Biochemist: A phenylalanine sticks out of a helix otherwise rich in acidic residues. What protein is this?

Structural biologist: A dynein light chain from Echinostomatoidea, and our binder is a nanobody. All structures and binding effects here are predictions, with nothing measured.

Biochemist: The target sequence is: MDETSAVVQGCTMSDEMLEDAVFTAAEAMEKFEQNRDVATYIKREFDRKHSETWHCIVGRDYGSFISHEAEHFVDFKSGDRAVLLYRTC

The starting nanobody is: QVQLVESGGGLVQPGGSLRLSCAASGFIEYLNRNSWVRQAPGEGFEWVSSIDDDDKTGDGDSAKGRFTTSRDDAKNTLYLQMSNLQPEDTGVYYCATFQYDPTGFYVFSWGQGTQVTVSS

Modelled complex:
């Protein structure tokens, strides 16, 4: 595991779900180099574990504004990459 | 930034026990949730045990009833007591914590891991 921390930029999910999001991102970043592939992996794992429908964006420099289901949102940085993960009905 | 160092791993026979330690140092303000996760070779990360700020504990399905997380807040140390270990428990074990850093950000941190190998 190359990174040893993730800095939370915004979060409404539980710490348990946040922990799952961060380690799922770590898995994805071990497996894939491309940000799209990383985001795809995270989204699919969260759909499987936590019910549909999740959306994920991975990148280095972007603005975002989204609507999400209550308690199903996180935005964190791992190294120089930001991960936005959220659920809609 | 908090620094976490896991220790206590090693080689153990099936049915054996180990106690892992996780020493926290550096900047420590408040540790809200503490957990242990593991990664077997070629596998993803699996949550195995946790303890909340109310001292409520939980464990994952594969560790149910065999692993217990505890902590000593005076020593800033988290423990994982593992019993009845099986070869499937082999992997690298990481401790993880949540706390606020000096600038006020909420940070999830983990250590470098300690190797546990269960084989006869």
């Amino acid at each position: 595991m190359d990174e040893t921390s993730a800095v939370v930029q915004g979060c409404t999910m539980s710490d348990e779900m946040l922990e799952d999001a961060v380690f799922t991102a770590a898995e994805a970043m071990e497996k894939f180099e491309q940000n799209r592939d990383v985001a795809t992996y995270i989204k699919r794992e969260f759909d499987r574990k936590h019910s549909e429908t999740w959306h994920c964006i991975v990148g280095r420099d972007y603005g975002s504004f989204i609507s999400h289901e209550a308690e199903h949102f996180v935005d964190f940085k791992s190294g120089d990459r930001a991960v936005l993960l959220y659920r809609t009905c | 930034q908090v620094q976490l160092v896991e220790s206590g791993g090693g080689l153990v026979q099936p049915g054996g026990s180990l106690r892992l330690s996780c020493a926290a140092s550096g900047f420590i303000e408040y540790l809200n949730r503490n957990s242990w996760v593991r990664q077997a070779p070629g596998e993803g990360f699996e949550w195995v045990s946790s303890i909340d700020d109310d001292d409520k504990t939980g464990d994952g399905d594969s560790a149910k009833g065999r692993f217990t997380t505890s902590r000593d807040d005076a020593k800033n140390t988290l423990y994982l007591q593992m019993s009845n270990l099986q070869p499937e428990d082999t992997g690298v074990y990481y401790c993880a914590t949540f706390q606020y850093d000096p600038t006020g950000f909420y940070v999830f941190s983990w250590g470098q891991g300690t190797q546990v190998t269960v084989s006869s």

How do they meet?

Structural biologist: Numbering each chain sequentially, without an antibody scheme, that phenylalanine is the target's F23. The nanobody's framework surrounds it with V37, F45 and W110. CDR1 faces the target's acidic D15, E16 and E19, while CDR3 pairs backbone to backbone with the target strand at A6 and V8.

Biochemist: The first round puts F108S and S109L into CDR3. What happens?

Structural biologist: A large predicted loss, with no reliable bound arrangement. In the parent sequence, F108 lies against target E19, V22 and F23, while S109 only grazes the target. Losing the ring could leave a hollow, but the mutations aren't separated.

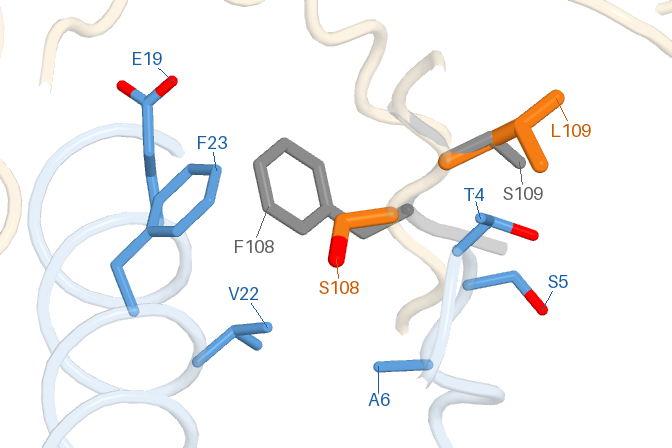
F108S and S109L laid onto the earlier pose by target T4, S5, A6, E19, V22 and F23, with old side chains gray, new ones orange and target residues blue. Throughout, dashed lines are the polar contacts of just the one model drawn; the discussion ignores those that don't recur across predictions.

Biochemist: What about A96I with Y106H, also in CDR3?

Structural biologist: That is expected to be a much weaker binder. Isoleucine touches target F23 as alanine does, though its bulk may crowd the ring. Histidine keeps the backbone bond to target V8 but gives up the tyrosine's contact with L18 and hydrogen bond to D15.

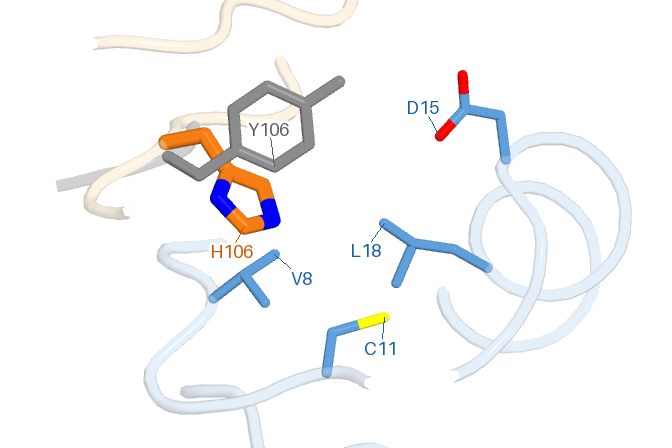
Y106H with target V8, C11, D15 and L18.

Biochemist: And R33V in CDR1 with Y106K?

Structural biologist: No appreciable change is predicted. Valine lacks the arginine's salt bridge to target E19, but lysine forms one with D15 and retains the backbone pairing. One charge pair may offset the other.

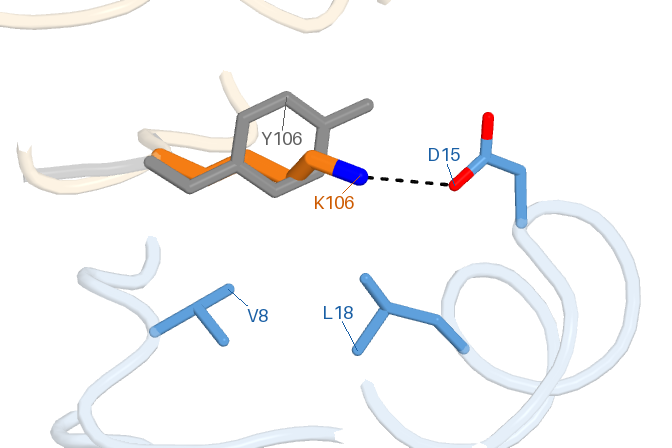
Y106K beside target V8, D15 and L18.

Biochemist: How does S35R in CDR1 fare with A96L?

Structural biologist: The predicted loss is large. Arginine replaces serine's hydrogen bond to target E19 with a salt bridge, but binder R33 shifts from E19 to D15, and binder Y106 lets go of D15. Leucine still meets target F23. The larger side chains may be displacing their neighbors.

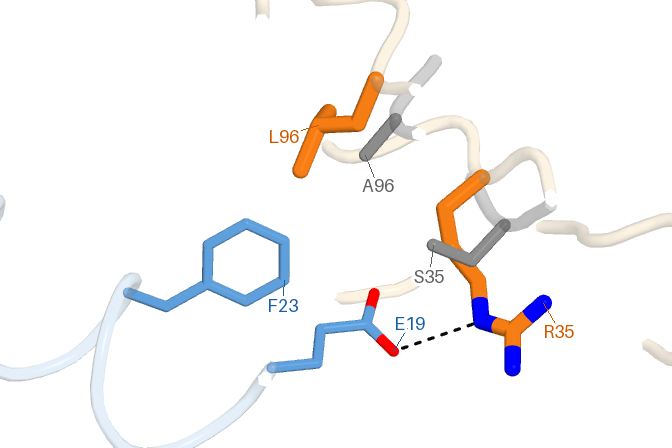
S35R and A96L with target E19 and F23.

Biochemist: Next are Y106V, F108Q and S109G.

Structural biologist: These give a large predicted loss and no trustworthy pose. The mutations remove the rings that cover the target helix from D15 to F23, and glycine could loosen the paired strand. Their individual shares are unknown.

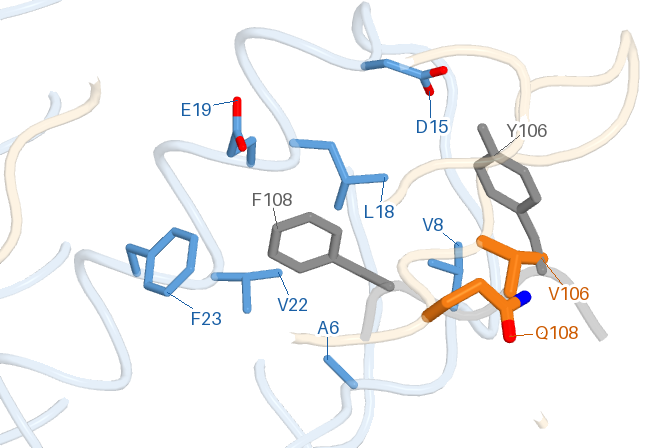
F108Q and Y106V laid onto the earlier pose near target A6, V8, D15, L18, E19, V22 and F23.

Biochemist: Suppose A96L comes with S109T?

Structural biologist: Again we expect a far weaker binder. Threonine, like serine, just brushes target T4 and S5. Leucine reaches E19 as well as F23, while binder F98 and Y106 lose target D15. Each enlargement at 96 accompanies lost contacts nearby, suggesting limited room, although it never comes alone.

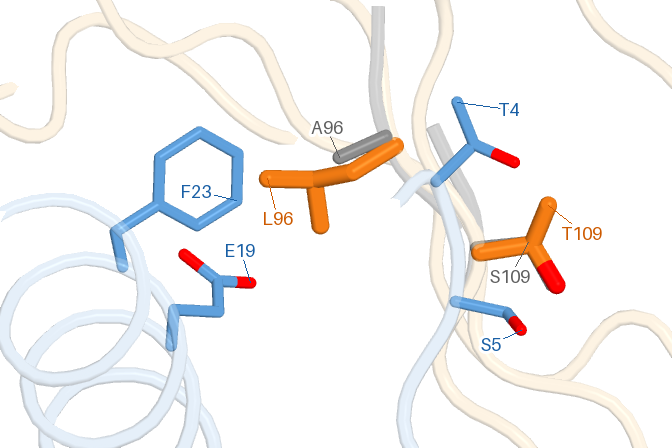
A96L and S109T with target T4, S5, E19 and F23.

Biochemist: What do R33H and F108S do?

Structural biologist: They bring a predicted loss. Histidine drops the salt bridge to target E19. Serine keeps the backbone bond to target A6 but touches none of the helix residues that phenylalanine covers. Strand pairing apparently doesn't make up for those losses.

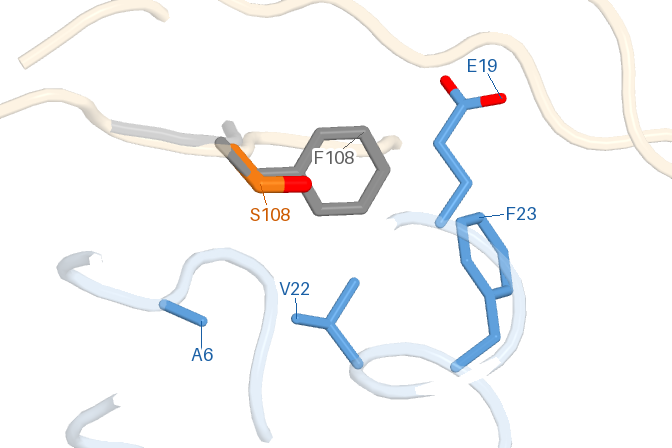
F108S with target A6, E19, V22 and F23.

Biochemist: And R33K with F105L in CDR3?

Structural biologist: Predicted binding is about the same. Lysine keeps the positive charge, bridging to target D15 instead of E19, and leucine takes over the ring's contact with target V7. Both preserve the chemistry, and the parent sequence stays.

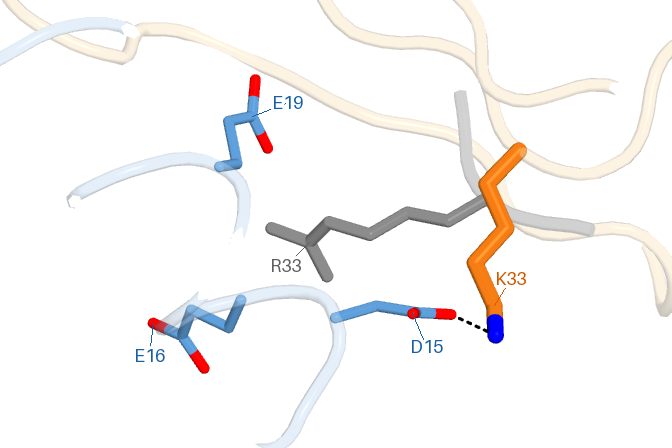
R33K beside target D15, E16 and E19.

Biochemist: This round pairs N32S in CDR1 with F98D in CDR3.

Structural biologist: It is expected to be a much weaker binder, with no dependable pose. In the parent sequence, N32 hydrogen-bonds to target D15, and F98 rests against D15, L18 and E19. Aspartate would put negative charge among those acids, a plausible cause, though serine may contribute.

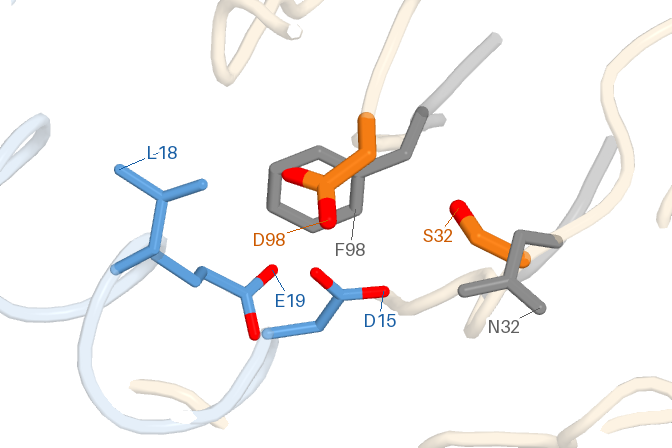
F98D and N32S laid onto the earlier pose by target D15, L18 and E19.

Biochemist: What of D55G in CDR2, with F105L and F108I?

Structural biologist: A predicted gain, and all three carry forward into the new parent sequence. Position 55 has no stable target contact before or after, though removing an acid could suit this acidic surface. Leucine still meets target V7. Isoleucine keeps the backbone bond and its contacts with target E19 and V22, and trades F23 for closer contact with A6, perhaps fitting better between strand and helix. Binder F45 gains target T24 and K49, while binder Y106 releases D15 and L18. No single mutation can take the credit.

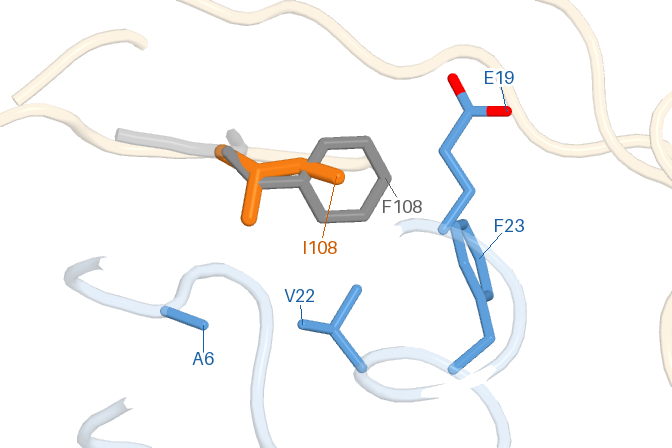
F108I with target A6, E19, V22 and F23.

Biochemist: From there, S35T, Y106Q and I108V?

Structural biologist: The prediction is essentially unchanged, so none is kept. Threonine preserves the hydrogen bond to target E19, glutamine the backbone pairing with V8, and valine the hydrophobic contact with V22. Binder R33 loses its salt bridges to target E16 and E19, yet the combination tolerates that.

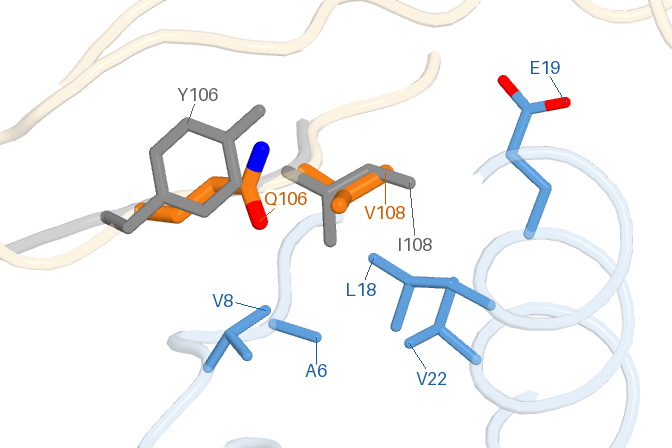
I108V and Y106Q with target A6, V8, L18, E19 and V22.

Biochemist: How about S35E, F98V and I108Y?

Structural biologist: Together they make a large predicted loss. Glutamate puts a like charge beside target E19, where serine offers a hydrogen bond. Valine no longer reaches target L18 or E19, and binder R33 loses its salt bridges. Tyrosine adds a hydrogen bond to E19 and contact with F23, but repulsion and lost packing probably outweigh them.

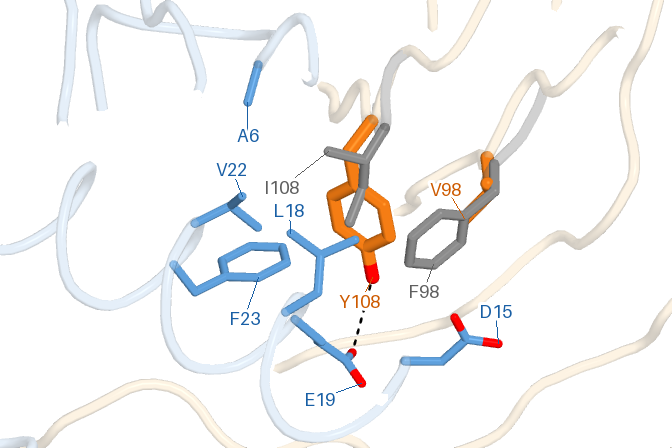
I108Y and F98V with target A6, D15, L18, E19, V22 and F23.

Biochemist: Then G58K in CDR2 with F98L?

Structural biologist: This is expected to be a stronger binder, and it becomes the parent sequence. Glycine makes no lasting contact, whereas lysine reaches target E16 for a salt bridge. Leucine keeps target L18, which valine misses, and touches D15 in place of E19. The added charge, the altered fit or both could be responsible.

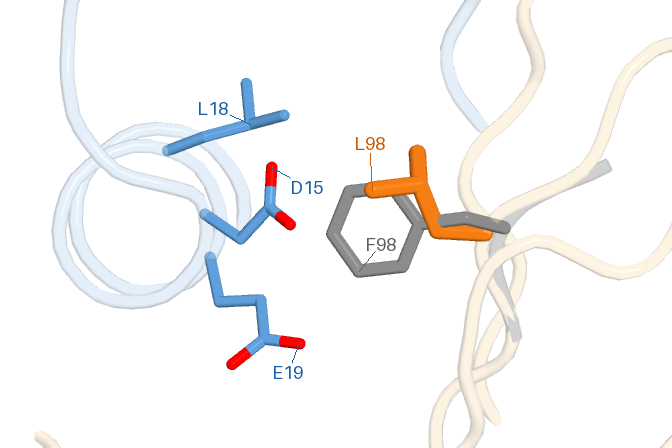
F98L against target D15, L18 and E19.

Biochemist: What follows from R33Y, L105E and I108Y?

Structural biologist: A predicted loss. Binder R33 now bridges to target D15, E16 and E19; tyrosine keeps contact and hydrogen-bonds to E19, but has no charge. Glutamate still touches target V7, though it is a poor chemical match for valine. Y108 again reaches E19 and F23, so extra contacts alone don't ensure an improvement.

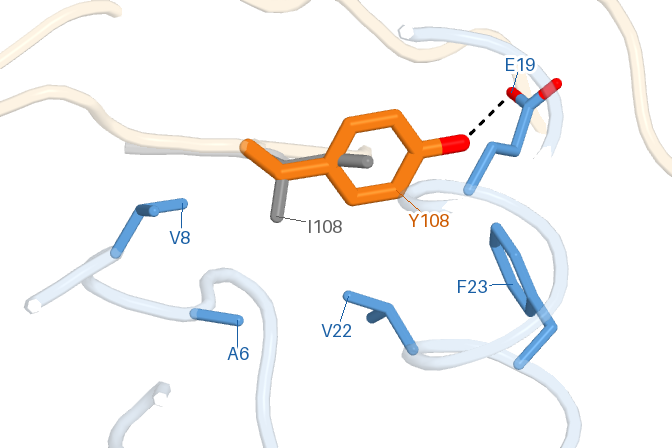
I108Y with target A6, V8, E19, V22 and F23.

Biochemist: And R33K with I108Q?

Structural biologist: We expect a weaker binder. Lysine holds target D15 and E16 but misses E19. Glutamine retains the backbone bond and V22 contact, while losing the packing against A6 and E19. Since R33K is tolerated earlier, I suspect the polar glutamine, though that is a different background.

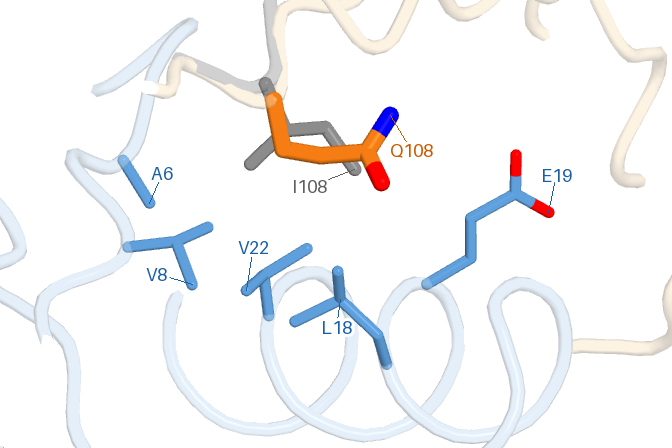
I108Q with target A6, V8, L18, E19 and V22.

Biochemist: What about R33Q, K58H and I108W?

Structural biologist: The predicted loss is large. Glutamine and histidine give up the salt bridges that R33 and K58 make with the target's acidic patch. Tryptophan keeps the backbone bond and reaches target L18, but no longer nestles against A6. Lost charge is a likely cause, and bulk may add to it.

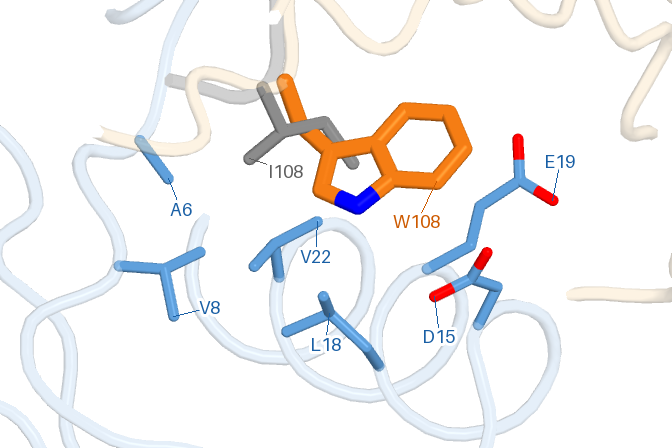
I108W with target A6, V8, D15, L18, E19 and V22.

Biochemist: Which design comes out best overall?

Structural biologist: The one carrying D55G, G58K, F98L, F105L and F108I. It is expected to be a much stronger binder than the start, and its interface is modelled with confidence.

Its sequence is: QVQLVESGGGLVQPGGSLRLSCAASGFIEYLNRNSWVRQAPGEGFEWVSSIDDDGKTKDGDSAKGRFTTSRDDAKNTLYLQMSNLQPEDTGVYYCATLQYDPTGLYVISWGQGTQVTVSS

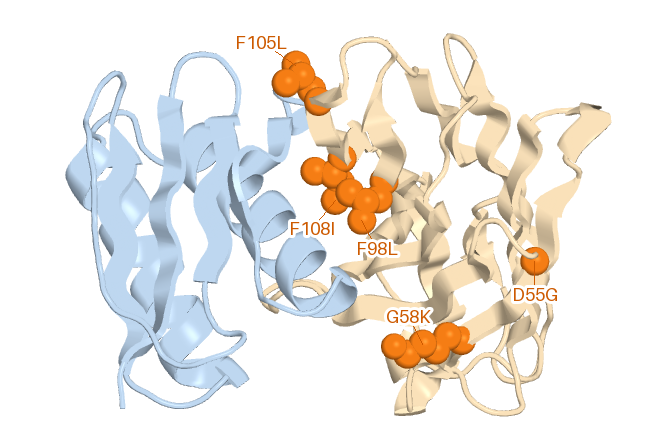
The final complex, with the target pale blue, the binder pale orange and side chains that differ from the start as orange spheres.

Biochemist: So what does this target want from a binder?

Structural biologist: The predictions favor hydrophobic cover for target F23, supplied by binder V37, F45, Y94 and W110 alongside a small A96. Those framework residues are never varied, so their role is inferred from contacts.

They also favor backbone pairing with the target strand through binder 106, 108 and 110. Position 106 accepts lysine or glutamine in the combinations tried, and leucine serves at 105 against target V7. Beside the helix, medium-sized hydrophobic side chains do best: leucine at 98 for target L18, and isoleucine, or perhaps valine, at 108 for V22.

For the target's D15, E16 and E19, they favor positive charge at binder 33 and 58, and a small hydroxyl side chain at 35. They disfavor acids at 35 or 98, added bulk at 96, and polar residues or tryptophan at 108. Because every round combines mutations, each preference remains an inference.